Client: The target is large ribosomal subunit protein bL9 from Corynebacterium: MKLILTAAVDNLGVEGDIVEVKPGYGRNYLLPRGLAVVATKGSQKHAEELIRARQSKLVRDRDHARELKEQLDALEGVSITVKTSEKGKLFGSVMASDVAKAIAEANGPTVDSSMIKLDKGHVKTTGSFSAPVVLASDIEAVVNFEVVASNAK
The starting design is a 68-residue minibinder: PPYFEEQLAGVESPRLRRELRRLYDRLRRGEISAIEFLLAAEEAMRRYGIPRNYAIALYLAYFADRDQ

Predicted structure:
């Protein structure tokens, strides 16, 4: 029977491959496990369309990451308000989640806090700081932000 | 629809099978697109801890049945 693989199968092929198998192997193993589907003109055409759409999505994701990099590199007005001592020493920590929230409040793009490289304890005082934002394996932005005191006294 | 039902028979959860069959009925009636079916099936499979390739198999089975 002729099938299209929907996942990699050892010693048989990879996702998208069209394979000829014994009917028992197809009906009792591959089909029930969702590892393959019957190959018809319609299913083959739409499998090819899914592969093409997936490749286009990967390209759009990289283009989107470059667009985000441009927005983040140019973003101004990112600030985080904290409580400090009289000398500007923080009572708490500035976290990647605080930076992500401040980006959104400054009308920046939505970024996940896991993308933001901020070492624990890096921000020890009020002032001007920057943090790398990893958008893809080869695409990294830099966000500039201010840490300001909520209390003067 | 023999290819879709054959594929669906491998899904062990009776509740998931009913959910997927309801989605498929909506697809057949034109209430949702094939891509909307795929996305909803992937989400349902994810909730049950089943790999997304199963949702792709059900999606392609729909087109295999249309060739009948």
């Amino acid at each position: 029977m002729k099938l299209i693989l929907t996942a990699a199968v050892d010693n048989l092929g990879v996702e998208g491959d069209i394979v000829e198998v014994k009917p028992g192997y197809g009906r009792n193993y591959l089909l029930p496990r969702g590892l393959a589907v019957v190959a018809t003109k319609g299913s083959q055409k739409h499998a090819e369309e899914l592969i093409r759409a997936r490749q286009s999505k990967l390209v759009r994701d990289r283009d989107h990451a470059r667009e985000l990099k441009e927005q983040l590199d140019a973003l101004e007005g990112v600030s985080i308000t904290v409580k400090t001592s009289e000398k500007g020493k923080l009572f708490g920590s500035v976290m990647a989640s605080d930076v992500a929230k401040a980006i959104a409040e400054a009308n920046g793009p939505t970024v996940d806090s896991s993308m933001i490289k901020l070492d624990k304890g890096h921000v020890k005082t009020t002032g001007s700081f920057s943090a790398p934002v990893v958008l893809a394996s080869d695409i990294e932005a830099v966000v500039n932000f201010e840490v300001v005191a909520s209390n003067a006294k | 629809p023999p290819y879709f039902e054959e594929q669906l028979a491998g899904v062990e959860s009776p509740r998931l099978r009913r959910e997927l069959r309801r989605l498929y009925d909506r697809l057949r009636r034109g209430e949702i697109s094939a891509i909307e079916f795929l996305l909803a099936a992937e989400e349902a499979m994810r909730r049950y801890g089943i790999p997304r390739n199963y949702a792709i198999a059900l999606y392609l089975a729909y087109f295999a049945d249309r060739d009948q």
Where does it sit?

Consultant: Structures and binding effects alike are computed here, not measured. Binder helix 4 runs from target residues T6, A7 and P32 to G34, across V37, H46, A47 and L50, to T40, K41 and G42. Binder helix 1 meets the target's R27, L31, A36 and V38. Each variant is compared with the parent sequence, the best design so far.

Client: Y54D changes a helix 4 tyrosine that lies against target P32, R33 and G34 and hydrogen-bonds to the P32 backbone. Is it likely to hurt the interaction?

Consultant: Yes, badly: predicted binding is far weaker, and no reliable pose emerges. Aspartate is probably too short to cover that stretch, and cannot donate a hydrogen bond to a backbone carbonyl.

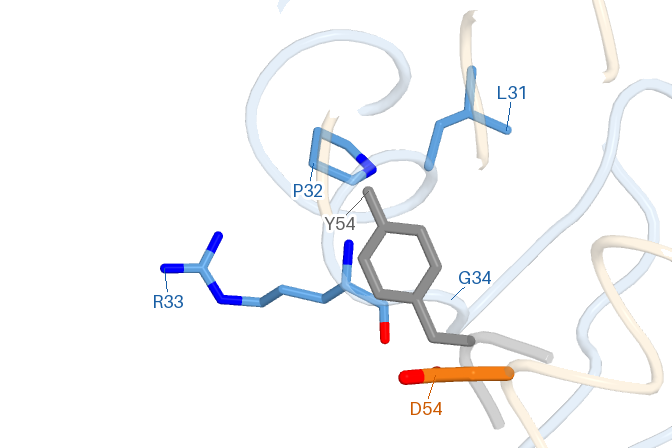
Y54D beside target L31, P32, R33 and G34, with the old side chain gray, the new one orange and the target's residues blue. These views use one predicted model apiece and draw its polar contacts as dashes; only those that persist from model to model count as bonds in the text.

Client: Take Q7E+L60F+A64I. Q7, in helix 1, hydrogen-bonds to the target backbone at L31 and A36. In helix 4, L60 touches target V37, H46 and A47, and A64 touches T40. Is this bad news for binding?

Consultant: Yes, very bad news in the prediction, with no trustworthy placement. Glutamate lacks glutamine's amide donor, and the larger side chains may crowd the interface, but their effects cannot be separated.

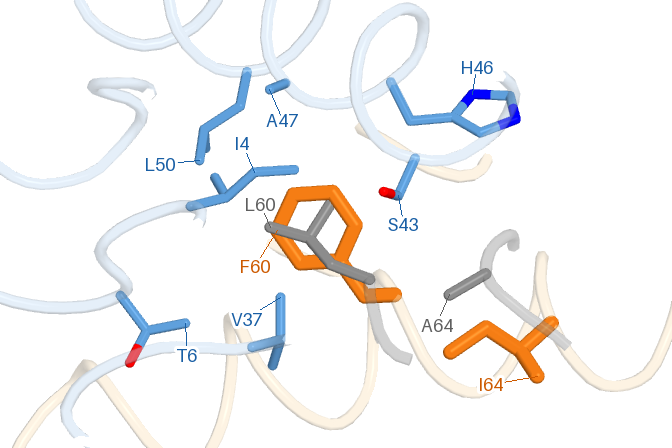
L60F and A64I near target V37, H46, A47 and L50.

Client: I35, in helix 3, has no lasting contact with the target. Does I35E make the binder bind better?

Consultant: Yes, predicted binding goes up, and I35E joins the parent sequence. The glutamate makes no lasting contact either, so contacts don't explain the gain. Its charge may suit a target site rich in basic residues.

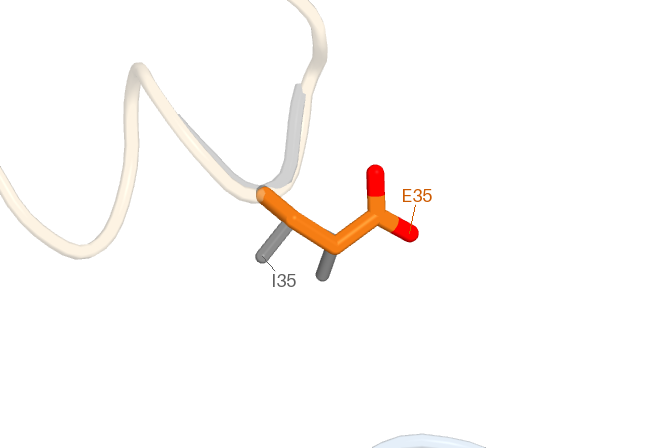
I35E, with no target residue close enough to draw.

Client: Q7R replaces the glutamine bonded to the backbone of target L31 and A36. Is this variant a stronger binder?

Consultant: No, it is predicted to be much weaker. Arginine touches L31 and keeps that hydrogen bond but loses the one to A36, while binder Y54 leaves target P32 and bonds to the R33 backbone. Glutamine's compact amide seems to fit this backbone better.

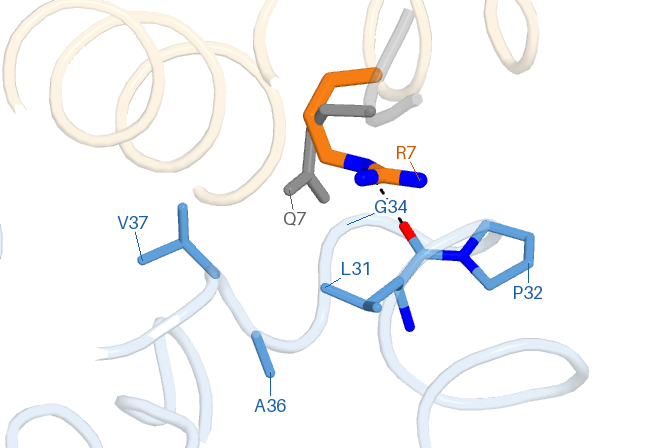
Q7R among target L31, P32, G34, A36 and V37.

Client: Q7E+E42A+Y59F alters that same glutamine, helix 3's E42, which forms a salt bridge with target R54, and helix 4's Y59, which rests on target L50. Stronger or weaker than the parent sequence?

Consultant: Far weaker, by prediction, and without a dependable pose. Q7E is a suspect, since it appears in both this and the earlier triple, but removing the salt bridge or the tyrosine hydroxyl could also contribute.

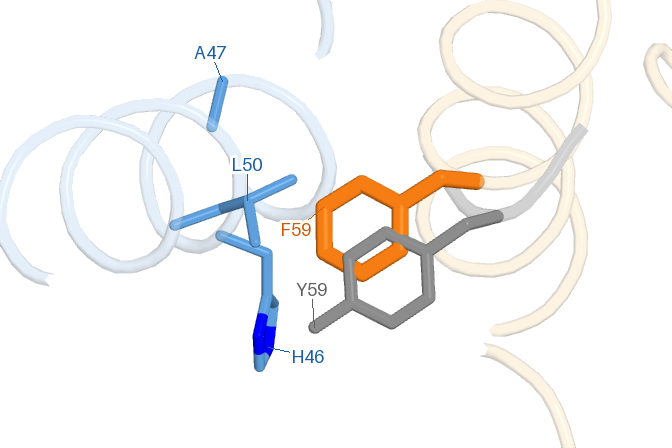
Y59F near target H46, A47 and L50, with the variant laid onto the earlier design's pose.

Client: Y54R replaces the tyrosine that covers target P32 to G34 and bonds to the P32 backbone. Is it true that binding would be unaffected?

Consultant: No, it is expected to rise, so Y54R is carried forward. Arginine keeps the P32 hydrogen bond and lies against target R33, though binder Q7 loses its bond to L31. Like tyrosine and unlike aspartate, it is a long donor, which probably suits this backbone. Why it beats tyrosine is unclear from the contacts.

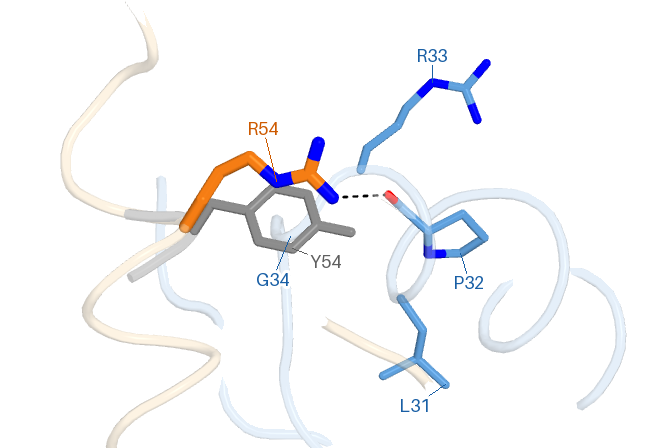
Y54R beside target L31, P32, R33 and G34.

Client: L60 nestles against target V37, H46 and A47. Is L60S likely to hurt the interaction?

Consultant: Yes, the model predicts a large loss and cannot place the binder with confidence. Small, polar serine presumably leaves a largely hydrophobic patch unfilled in the middle of the interface.

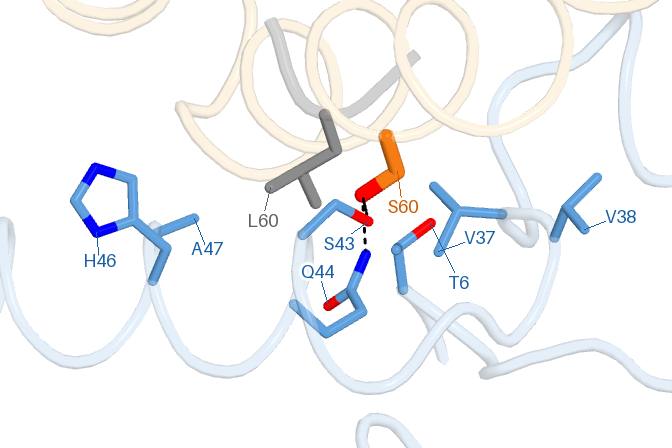
L60S facing target V37, S43, H46 and A47.

Client: Binder R52, in helix 4, sits near the like charge of target R54. Is R52Q bad news?

Consultant: No, neither good nor bad in the prediction, so the parent sequence stays. Glutamine holds no steady contact. Binder E42 pairs with target R54, and binder R54 gains a bond to the target R33 backbone, without net benefit. The repulsion apparently costs little.

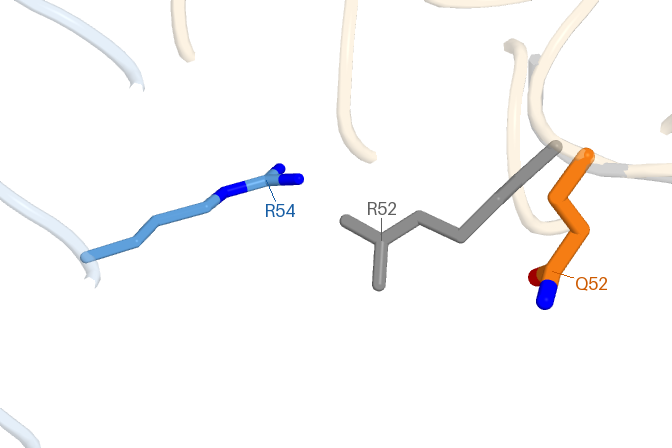
R52Q near target R54.

Client: E6, in helix 1, forms a salt bridge with target R27 and touches L31. Does E6A improve binding?

Consultant: No, computed binding is far worse, and the pose becomes uncertain. Alanine offers neither the charge nor the reach, and either could matter.

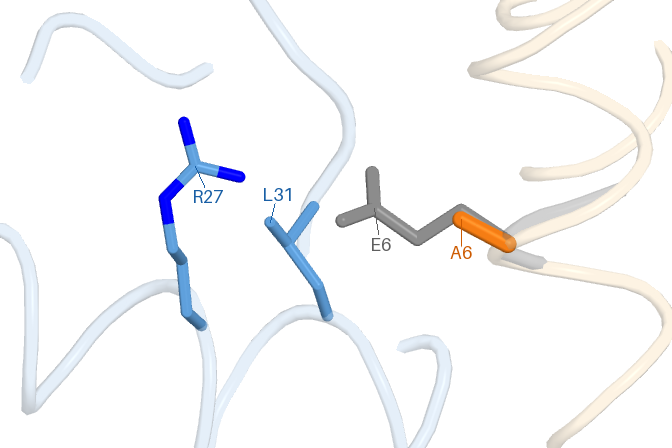
E6A near target R27 and L31, with the variant laid onto the earlier design's pose.

Client: E6Q keeps the size of that glutamate beside target R27 and L31 but drops the charge. Is it a stronger binder?

Consultant: No, a much weaker one is predicted. Glutamine instead bonds to the target P32 backbone and touches G34, while binder I56 loses target L50. Size alone seems insufficient, and the negative charge may help position helix 1.

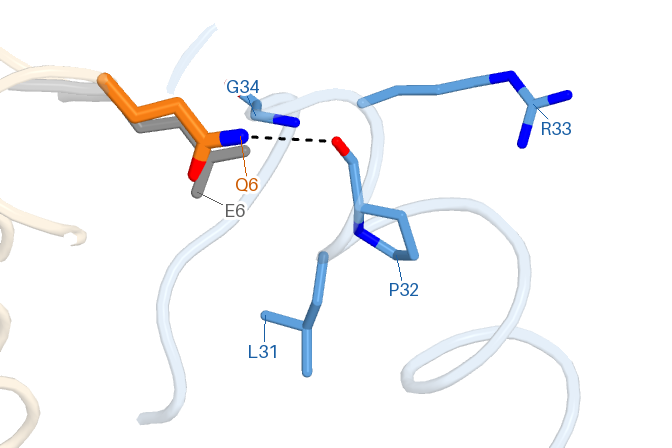
E6Q near target L31, P32, R33 and G34, with the old binder laid onto the new pose.

Client: R52L puts a hydrophobic residue where the binder's arginine neighbors target R54. Stronger or weaker?

Consultant: Neither; modelled binding is about equal, and the mutation is not kept. Leucine finds no steady partner. As with glutamine, this suggests a tolerant position at the interface's edge.

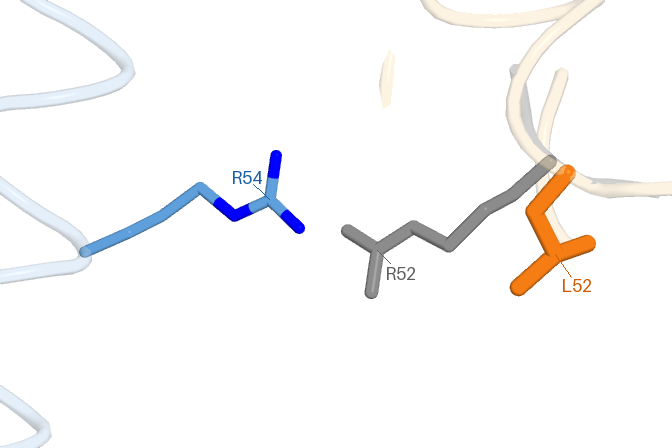
R52L near target R54.

Client: F63, in helix 4, lies against target G42 and H46. Is it true that F63A leaves binding unaffected?

Consultant: No, it is predicted to drop sharply, leaving no convincing pose. Glycine has no side chain, so a broad ring can lie close to the target helix there. Alanine probably cannot cover that surface.

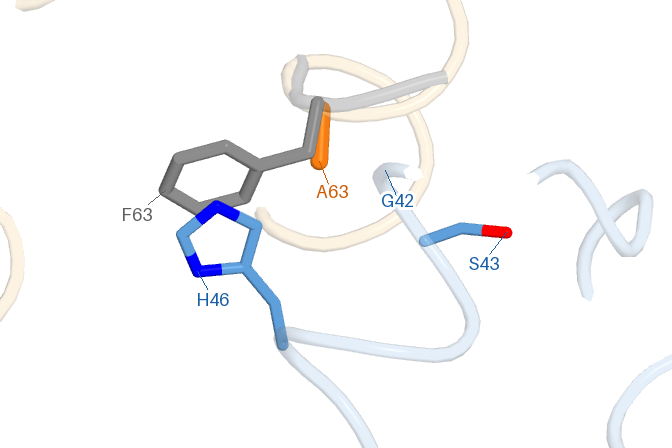
F63A beside target G42, S43 and H46.

Client: Consider Y3D+R54E+I56L. Helix 1's Y3 touches target V38. Binder R54 bonds to the target P32 backbone and touches R33, and I56, also in helix 4, contacts target T6 and L50. Is this likely to hurt?

Consultant: Yes, severely, according to the prediction, which settles on no reliable pose. R54E removes a donor and adds an acid, echoing Y54D, but losing the Y3 ring or reshaping I56 may matter too.

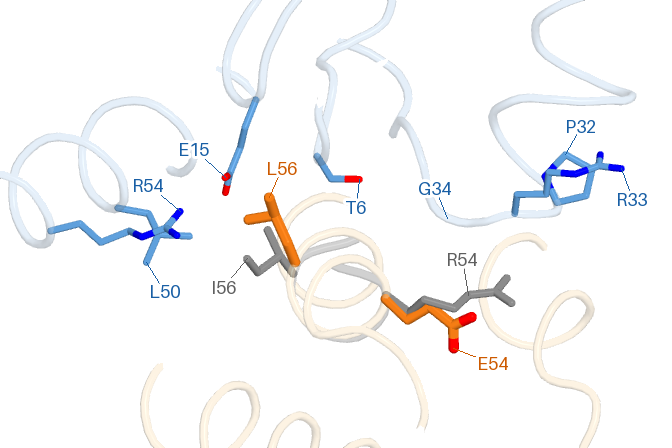
R54E and I56L near target T6, P32, R33, G34 and L50, with the variant laid onto the earlier design's pose.

Client: E6K reverses the charge of the glutamate that pairs with target R27 and touches L31. Is that bad news?

Consultant: Yes, predicted binding is far poorer. The binder adopts a different pose, with lysine bonding to the target P32 backbone and touching G34. Alanine, glutamine and lysine all lack the acid, which points to a preference for negative charge.

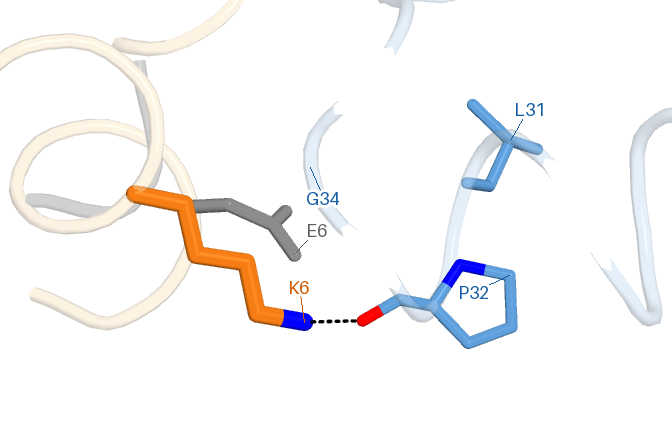
E6K near target L31, P32 and G34, with the old binder laid onto the new pose.

Client: N53R+F63L+A64E lies wholly in helix 4. N53 touches target T6 and A7 and bonds to the G34 backbone, F63 covers target G42 and H46, and A64 meets T40. Does it bind better?

Consultant: No, it is expected to bind far worse, and no placement is convincing. Arginine and glutamate may be too big for their spots, and leucine lacks the flat ring, but no single mutation can be blamed.

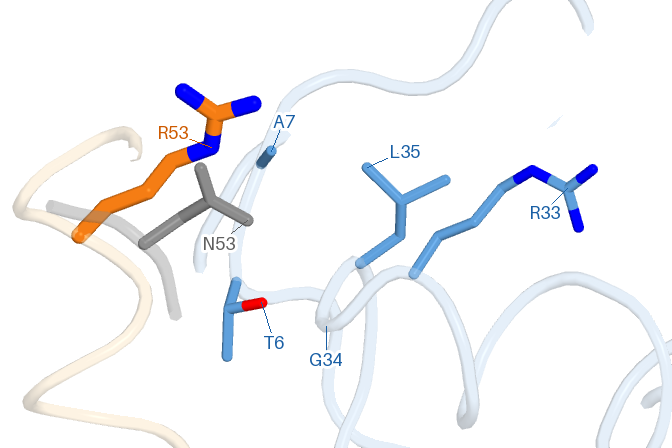
N53R near target T6, A7, R33, G34 and L35, with the variant laid onto the earlier design's pose.

Client: D67, at the end of helix 4, touches and hydrogen-bonds to target T40, and bonds to the backbone of K41 and G42. Is the D67M variant stronger?

Consultant: No, it is modelled as much weaker. Methionine only touches G42, and a new bond from binder R54 to the target R33 backbone doesn't compensate. Aspartate likely caps the start of the target helix by accepting hydrogen bonds from its exposed amides, which methionine does poorly.

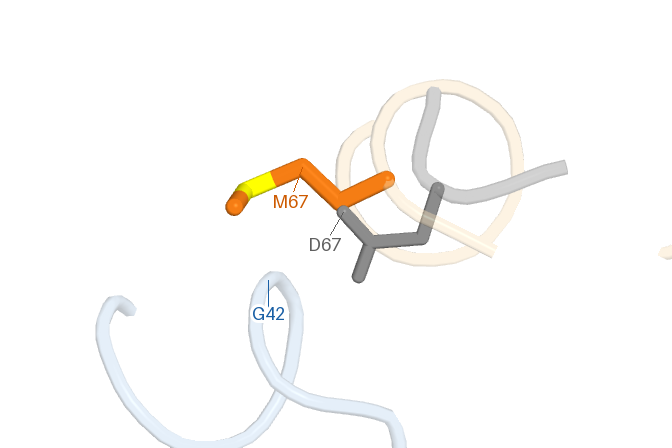
D67M beside target G42, with the old binder laid onto the new pose.

Client: In L38F+R54Q+L60I, helix 3's L38 touches target L50, binder R54 engages target P32 and R33, and L60 sits on target V37, H46 and A47. Stronger or weaker?

Consultant: Far weaker in the prediction, with the pose unresolved. Isoleucine branches closer to the backbone than leucine, glutamine is shorter than arginine, and phenylalanine adds bulk. Any of these could spoil the fit.

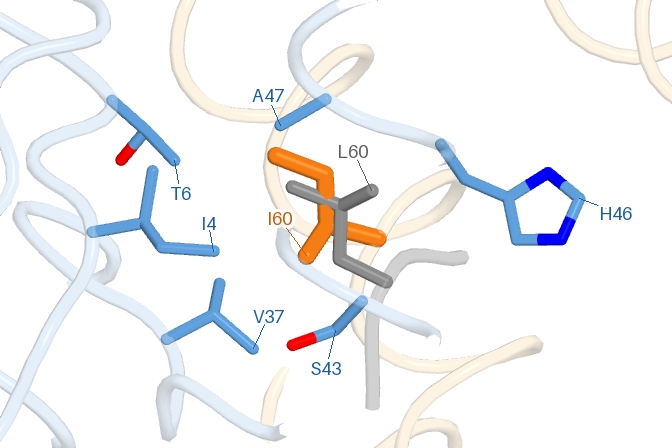
L60I facing target V37, S43, H46 and A47.

Client: G30E+L39Q+A40V changes a loop glycine and two helix 3 residues, none in steady contact with the target. Is it true that binding stays unaffected?

Consultant: No, it is predicted to rise, and all three enter the parent sequence. They still make no steady contact. Elsewhere, binder E42 forms a salt bridge with target R54, binder R52 forms one with target E15, and binder R54 bonds to the target R33 backbone. The effect seems indirect, and no one mutation can be credited. Binder E6 loses its bridge to target R27, so that pairing alone may not explain the preference for glutamate.

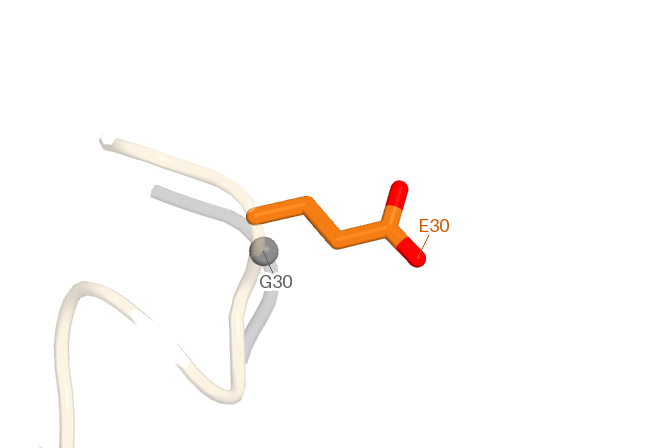
G30E, with no target residue close enough to draw.

Client: Binder R52 now pairs with target E15 while staying near target R54. Is R52K likely to hurt?

Consultant: No, the predicted interaction stays about the same, so arginine remains. Lysine loses the E15 bridge and still sits near the like charge, suggesting that this bridge adds little.

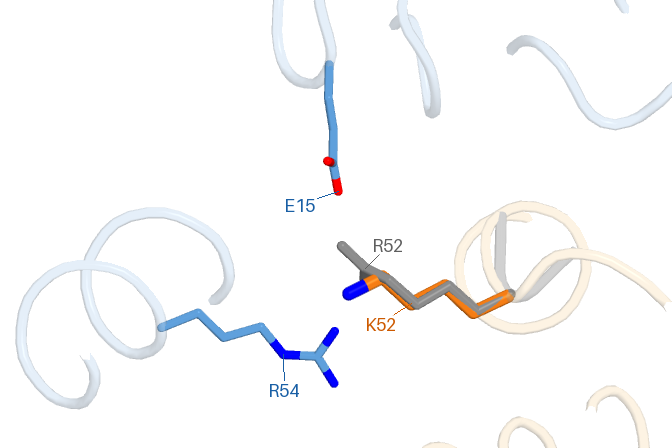
R52K near target E15 and R54.

Client: Which design is best overall?

Consultant: The one carrying G30E+I35E+L39Q+A40V+Y54R: PPYFEEQLAGVESPRLRRELRRLYDRLRREEISAEEFLQVAEEAMRRYGIPRNRAIALYLAYFADRDQ
It is predicted to bind far better than the start, with a confidently modelled interface.

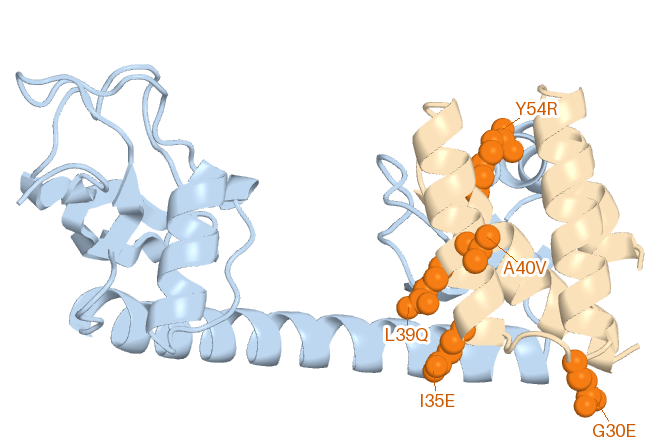
The whole final complex, with the target pale blue, the binder pale orange and side chains that differ from the start as orange spheres.

Client: What does this target want from a binder?

Consultant: The predictions favor an interface carried by helix 4. They call for a long hydrogen-bond donor at binder position 54, preferably arginine, against the target's P32 to G34 backbone. They favor leucine at 60 on target V37, H46 and A47, phenylalanine at 63 over G42 and H46, and aspartate at 67 for T40 to G42. In helix 1, they favor glutamate at 6 beside target L31 and glutamine at 7 for the A36 backbone.

Binder Y3, L38, E42, N53, I56, Y59 and A64 also make contact, but change only in combinations, so their individual needs remain open. Position 52 is tolerant, and positions without direct contact can still raise predicted binding, as glutamate at 35 does.

The predictions argue against an acid at binder position 54, small side chains at 60 or 63, losing the acid at 6 or 67, and a charged replacement for Q7.